Side-chain swaps in a minibinder for a streptococcal DUF4352 protein

A tryptophan sits in a loop of our target, a DUF4352 domain-containing protein from Streptococcus, offering a broad aromatic face in a site that also holds tyrosines, small polar residues and many acids. All structures and binding effects here are computed, and it would take experiments to confirm them.

The target sequence: MKRSLVLLSVCGLFLLGACSQKEETNDTKSTVESTMIVEESSSVPEVKNLAVGETYKFTEKDLEQSGYDNVGLELTVDKISVDKNLQLNTDYSDEDYTGLIPIIIDATFKNTTDKAIDLTSFDLITKDGEQGKWVPYLEGVSTEGVDVLNPGQSIKLKEVFGSPAENNFYLNYANAAWEVN

The starting binder, a helical chain of 67 residues: FEEMLKKMSREELKELLKALIQILDELMEEYLELKREGAEAEDIQRVDKRKRMTQRMIHATFKQLAQ

A model of the two together, with the target as the first chain:
Amino acid sequence: MKRSLVLLSVCGLFLLGACSQKEETNDTKSTVESTMIVEESSSVPEVKNLAVGETYKFTEKDLEQSGYDNVGLELTVDKISVDKNLQLNTDYSDEDYTGLIPIIIDATFKNTTDKAIDLTSFDLITKDGEQGKWVPYLEGVSTEGVDVLNPGQSIKLKEVFGSPAENNFYLNYANAAWEVN
Amino acid sequence: FEEMLKKMSREELKELLKALIQILDELMEEYLELKREGAEAEDIQRVDKRKRMTQRMIHATFKQLAQ
């Protein structure tokens, strides 16, 4: 009950902000002639299945499909590590990590453009359709919060998940997916 | 949003982070259910956009905590 009330309040506050409204409609308007036509014809983003170590470069097609401007971002999942001894509990989350397997993701983000790119995060989804639980900032392991990649910059990030499985999952970032077998 | 974060204490930022992570988990569950049910692409995209916005808010909150 208390968590649900907090979720509704926080979600409503931020989602009602100008960013969520402008993100969904206004930015696509600025590329409108191409994007609006494509929106009508390409409603489902194409999911690219990538191997660990493979680089994906987001294109204008990805922007047209998703409405988020990642054009020119190059993203590589460099390495996946299983660390069964890693303590996942933190002061930043009430998540129950019991029985979950610690997964460390090393990824490289490269902004090949002259504009800033806003960053999101990976989603971990097992092939059985279960979600991995994101582990918030884990001192000495996770990369500190980075929300924007400046023009021409490259950064390596570490993210941590508690996964129901140590293999047979996908790491999704927008319409790109890295398959871990 | 970032301006709001600058006014928050570390304890408030930690509580916000807990809430955002719970929101993300619920959005991910909704996203997976919609895909499993074969929902309209518009409905899936709407939830996906909220997921990505929540992820950005989490990153910004961690950035503030790291300072």

Helices 2 and 3 of the binder face that tryptophan, target W134. Each variant is made from the working design, the best so far, and compared with it. Residues belong to the binder unless marked as the target's.

D25 in helix 2 lies near a like charge, target E95, and A66 in helix 3 grazes target E144. What does D25→E/A66→T do?

Prediction: The variant scores about level with the start, which stays. The pose shifts, E25 rests against target E95, and T66 has no steady partner. A longer acid presumably leaves the repulsion unresolved.

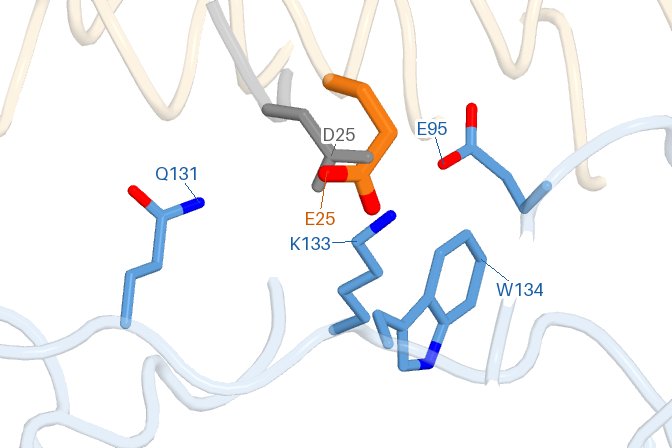
D25→E near target E95, K133 and W134, with the old side chain gray, the new one orange and target residues blue. Each close-up shows one of several predicted models, with close polar atoms joined by dashes; the text goes by what most predictions agree on, which may be fewer bonds.

E2 in helix 1 has no lasting contact, while Q55 in helix 3 brushes target T120 and S121. How does E2→N/Q55→E fare?

Prediction: It scores below the working design. No reliable pose emerges, so contacts cannot explain the loss. An added acid near an acidic surface is a plausible cause, though neither swap is isolated.

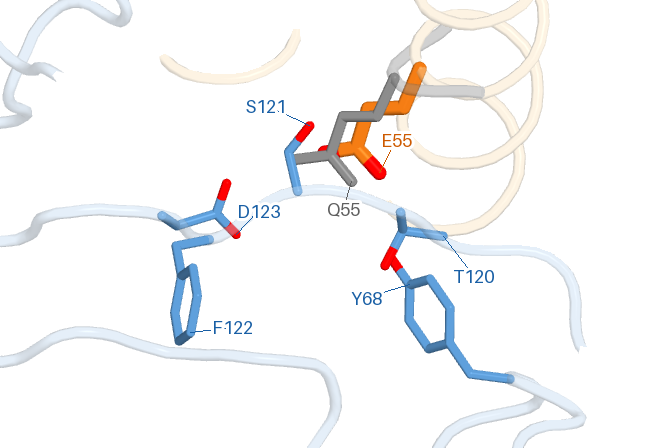
Q55→E with target T120, S121 and D123.

M28 in helix 2 lies against target D123, I125 and Q131. In helix 3, R52 meets target Y68 and T120, and F62 meets target Y92, P136 and Y137. What follows from M28→R/R52→Q/F62→I?

Prediction: This scores above the working design and replaces it. In a shifted pose, R28 forms a salt bridge with target D123, hydrogen-bonds to the target's F122 backbone and leans on target W134. Q52 bonds to the target's L119 backbone, and I62 keeps the ring's former partners. The new polar links may explain the gain, but no single swap can claim it.

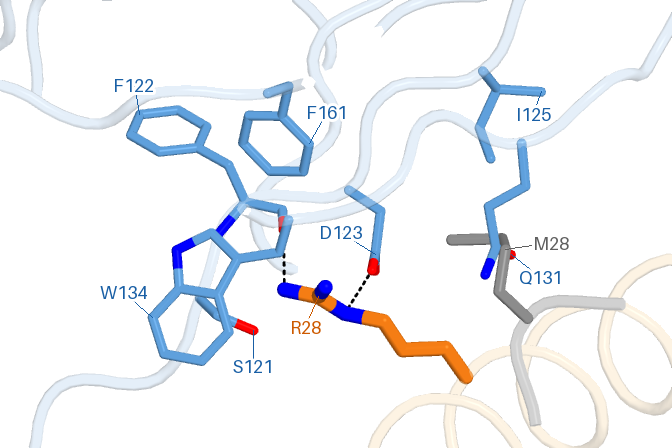
M28→R among target F122, D123, I125, Q131 and W134.

Q45 in helix 3 now touches target S66 and G67. What about Q45→L?

Prediction: Leucine scores above glutamine and is carried forward. The pose adjusts, and L45 sits against target G67 and Y68. A nonpolar side chain probably suits the tyrosine ring, and it costs less to pull out of water than an amide.

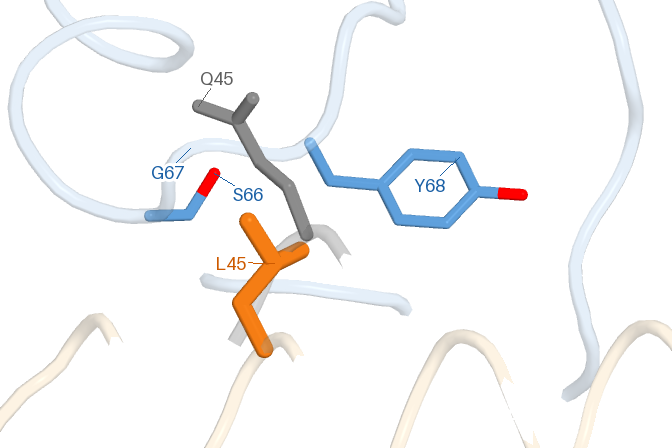
Q45→L beside target S66, G67 and Y68.

Y31 in helix 2 rests on target D123, and I58 in helix 3 on target W134 and P136. Where does Y31→R/I58→V land?

Prediction: It scores below the working design. The binder shifts, R31 only skims target D123 and A174 without forming a salt bridge, and V58 keeps target W134 but loses the proline. Thinner packing at either position could be responsible.

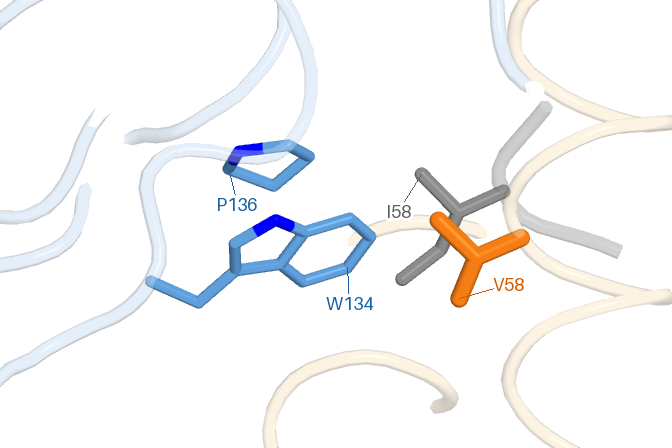
I58→V with target W134 and P136.

In helix 2, K18 lightly touches target D94, I23 grazes target V10, and E26 has no steady partner. What would you expect of K18→M/I23→L/E26→K?

Prediction: The variant scores far below the working design. M18 lies against target D94, L23 and K26 hold no contact, and Q55 loses a hydrogen bond it has been making to the target's T120 backbone. Removing a positive charge beside an acid may hurt, but the contacts hardly explain so large a drop.

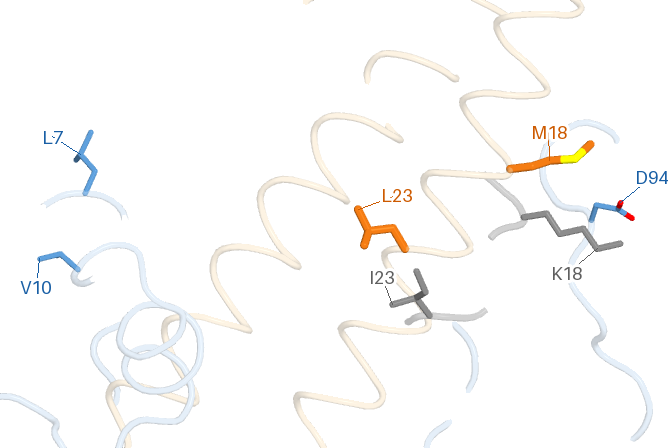
K18→M and I23→L with target L7, V10 and D94.

E29 in helix 2 brushes target Q131. In helix 3, Q55 bonds to the target's T120 backbone and touches target W134, while R56 pairs with target D118 and contacts target D147. How about E29→D/Q55→K/R56→K?

Prediction: Together they score far below the working design. The pose moves, and K55 gains a salt bridge to target D123 as R28 loses its own. D29 falls out of contact, and K56 makes no bridge to target D118. Lysine keeps arginine's charge but lacks its reach and forked tip, which may be part of the cost.

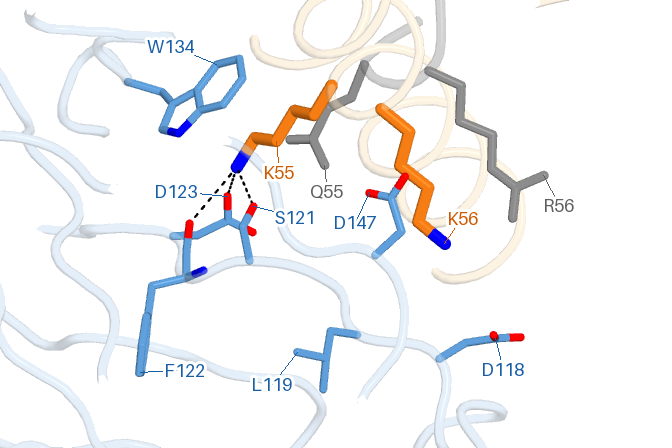
Q55→K and R56→K with target D118, D123, W134 and D147.

I21 in helix 2 nestles against target E95 and P136. What happens with I21→H?

Prediction: Histidine scores far below isoleucine. It still meets target P136 and adds a hydrogen bond to the target's Y92 backbone, but the binder shifts, and R28, R36 and Q55 lose hydrogen bonds. The flat polar ring seems to gain locally while disturbing the wider fit.

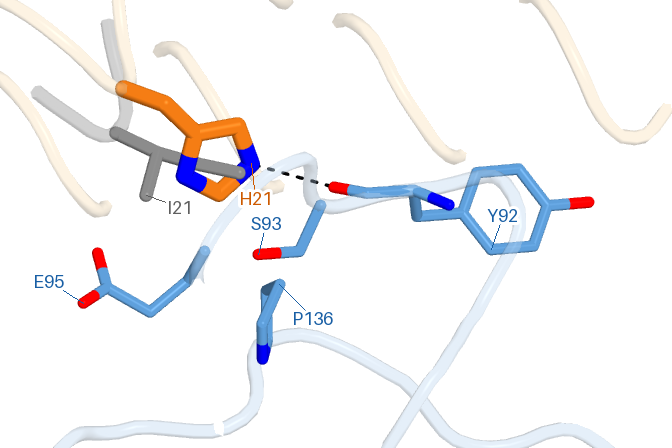
I21→H among target Y92, S93, E95 and P136.

K18 is just in reach of target D94, Q55 engages target T120 and W134, and L65, late in helix 3, skims target Y92. What comes of K18→H/Q55→I/L65→W?

Prediction: It scores about even, and the working design stays. In an altered pose, H18 hydrogen-bonds to target E95, W65 covers target D91 and Y92, and I55 keeps target W134 without glutamine's hydrogen bond. Gains and losses may cancel.

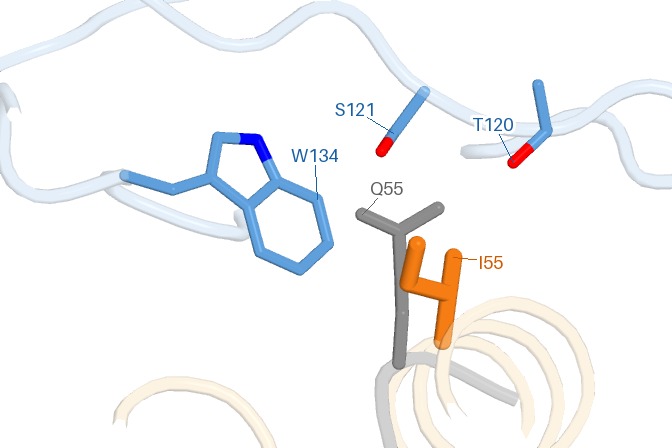
Q55→I with target T120, S121 and W134.

E40, in the loop between helices 2 and 3, makes no steady contact. Does E40→P matter?

Prediction: The two score alike, and E40 stays. Proline restricts a backbone, but it finds no target partner here either, which probably explains the tie.

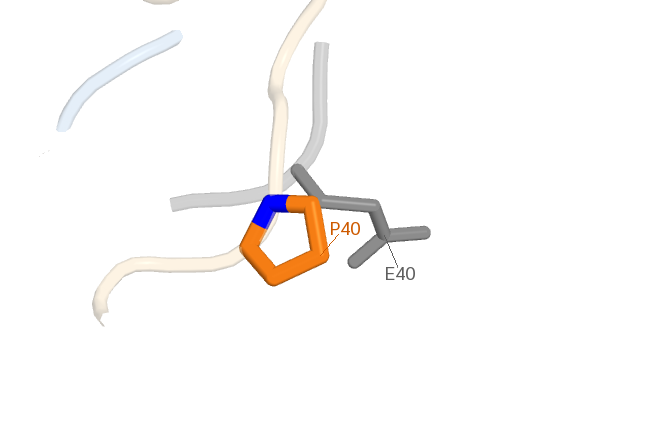
E40→P, with no target residue near enough to draw.

In helix 2, Q22 grazes target E95, and L32 fits against target I125 and Q131. What is the effect of Q22→K/L32→F?

Prediction: The pair scores below the working design. K22 finds no partner, and F32 meets target I125 and G129. R28 and R36 lose their hydrogen bonds to target Q131 and G129, so the bulkier ring may be crowding that loop.

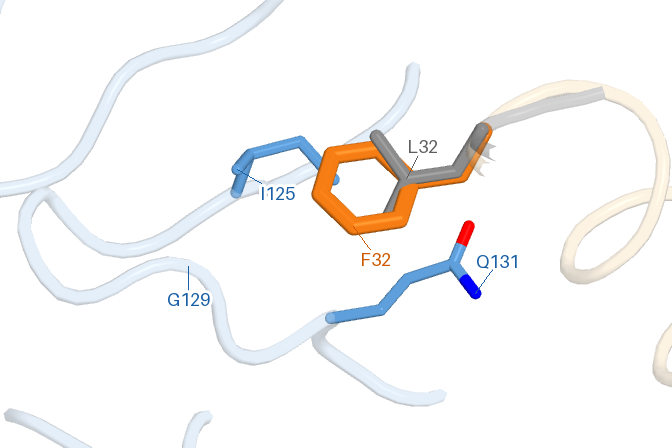
L32→F near target I125, G129 and Q131, with the old binder laid onto the new pose.

R36 in helix 2 bonds to the target's G129 backbone, and L45 lies on target G67 and Y68. How does R36→K/L45→S compare?

Prediction: It scores below the working design. K36 loses the bond, while S45 bonds to the target's G67 backbone but gives up target Y68. That fits a preference for nonpolar bulk at 45, though either swap could contribute.

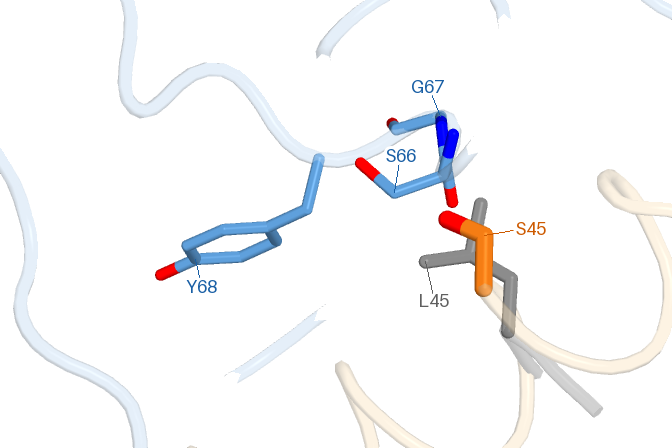
L45→S beside target S66, G67 and Y68.

K51 in helix 3 forms a salt bridge with target D123. What does K51→R bring?

Prediction: Arginine scores above lysine and joins the working design. The bridge persists as the pose shifts, and R28 trades a hydrogen bond with target Q131 for one with target S121. Arginine's broad charged group may meet the carboxylate with better geometry.

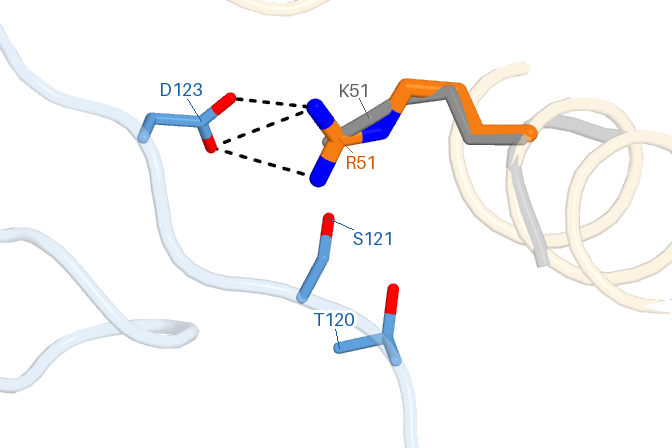
K51→R near target T120, S121 and D123, with the old binder superimposed on the new pose.

L24 in helix 2 touches target W134, while M57 in helix 3 now has no steady contact. What do you make of L24→Y/M57→Q?

Prediction: This scores above the working design, and both swaps are kept. Y24 stays on target W134 and hydrogen-bonds to target S121, while Q57 remains free. As the pose moves, D48 bonds to target Y68, and R28 leaves target S121, F122 and D123 for target Q131. Tyrosine's ring and hydroxyl are the likelier source of the gain, although that swap is not tested alone.

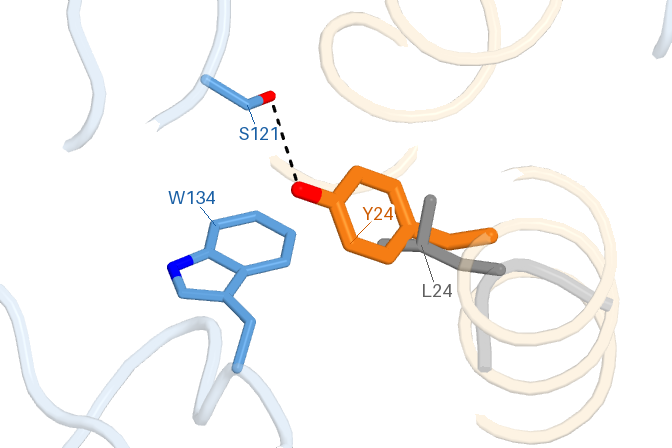
L24→Y with target S121 and W134.

Q55 now bonds to target S121 and the target's T120 backbone while resting on target W134. What about Q55→N?

Prediction: Asparagine scores far below glutamine, and the binder cannot be placed with confidence. The amide is the same but the side chain is a carbon shorter, suggesting that reach or nonpolar contact with the tryptophan matters here.

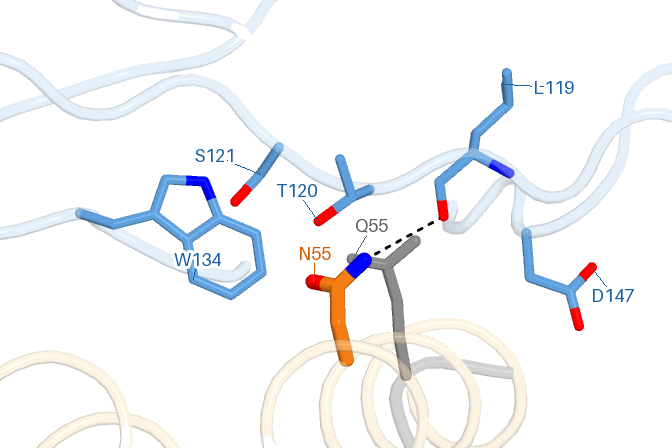
Q55→N among target T120, S121 and W134.

F1, at the binder's tip, touches target L15, and E29 brushes target Q131. Where does F1→H/E29→W lead?

Prediction: It scores on a par with the working design and is set aside. The pose shifts, and W29 settles against target Q131 while H1 loses contact, perhaps an even trade.

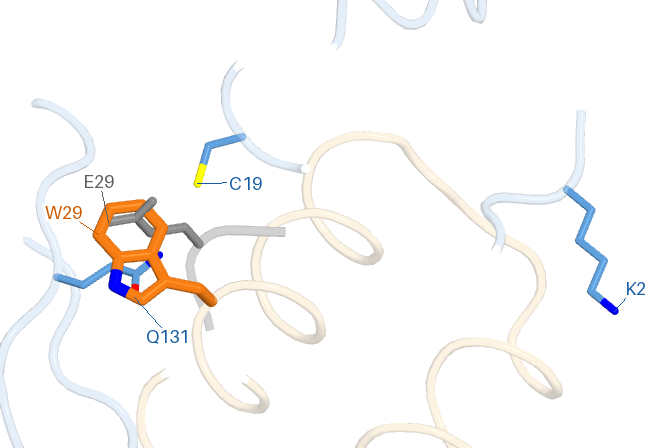
E29→W with target K2, C19 and Q131.

R51 is salt-bridged to target D123. How does R51→M turn out?

Prediction: Methionine scores far below arginine. It holds no target contact, the pose changes, and K14 and D25 lose salt bridges to target D91 and K133. R28 takes over target D123 without rescuing the result, so the positive charge appears to be needed at 51 itself.

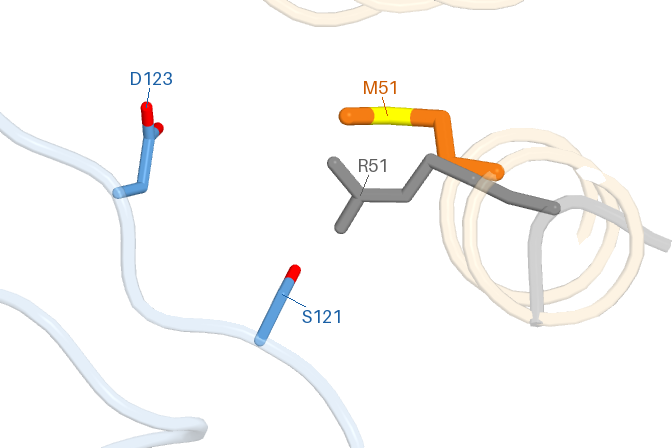
R51→M with target S121 and D123.

A66 now rests against target Y92. What does A66→V change?

Prediction: Valine scores about the same, so alanine stays. V66 also reaches target Y137, but in the shifted pose I62 leaves target Y92, and salt bridges are both made and broken. The extra bulk seems only to redistribute contacts.

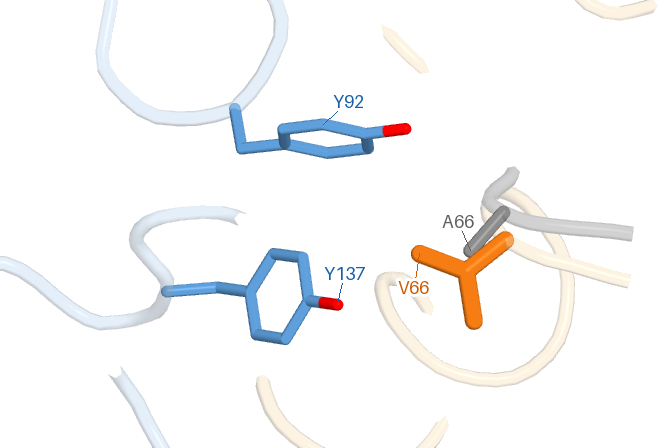
A66→V beside target Y92 and Y137.

The best design overall carries L24→Y/M28→R/Q45→L/K51→R/R52→Q/M57→Q/F62→I. It scores far above the start, and its interface is predicted with confidence.

Its sequence: FEEMLKKMSREELKELLKALIQIYDELREEYLELKREGAEAEDILRVDKRRQMTQRQIHATIKQLAQ

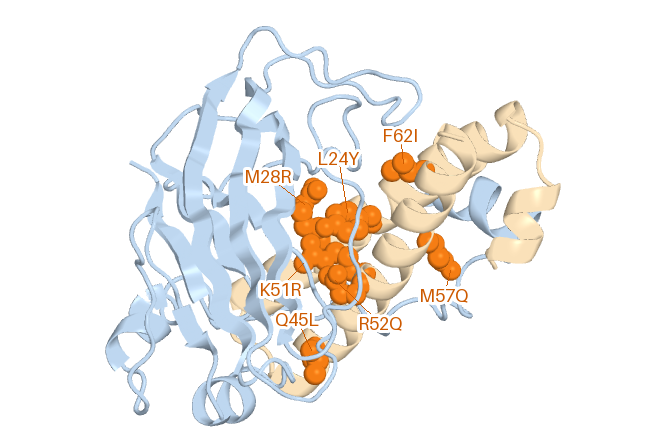
The final complex, with the target pale blue, the binder pale orange and side chains that differ from the start as orange spheres.

So what does this target want from a binder? The predictions favor hydrophobic cover over target W134, P136 and Y92, supplied by isoleucines at 21, 58 and 62, with a tyrosine at 24 that also bonds to target S121. They favor leucine at 45 against target Y68, and arginine at 51 against target D123, each supported by a single swap. Glutamine at 55 links the tryptophan to target T120 and S121, although isoleucine is tolerated there alongside other swaps. Arginine at 56 facing target D118, leucine at 32 facing target I125, and the polar residues R28 and Q52 have support only from combined swaps.

The predictions disfavor histidine at 21, asparagine at 55 and methionine in place of the charge at 51. Less certainly, they disfavor either charge at 55, smaller side chains at 45 and 58, and a bulky ring at 32. Above all, they suggest judging a new hydrogen bond or contact by what happens to the rest of the interface.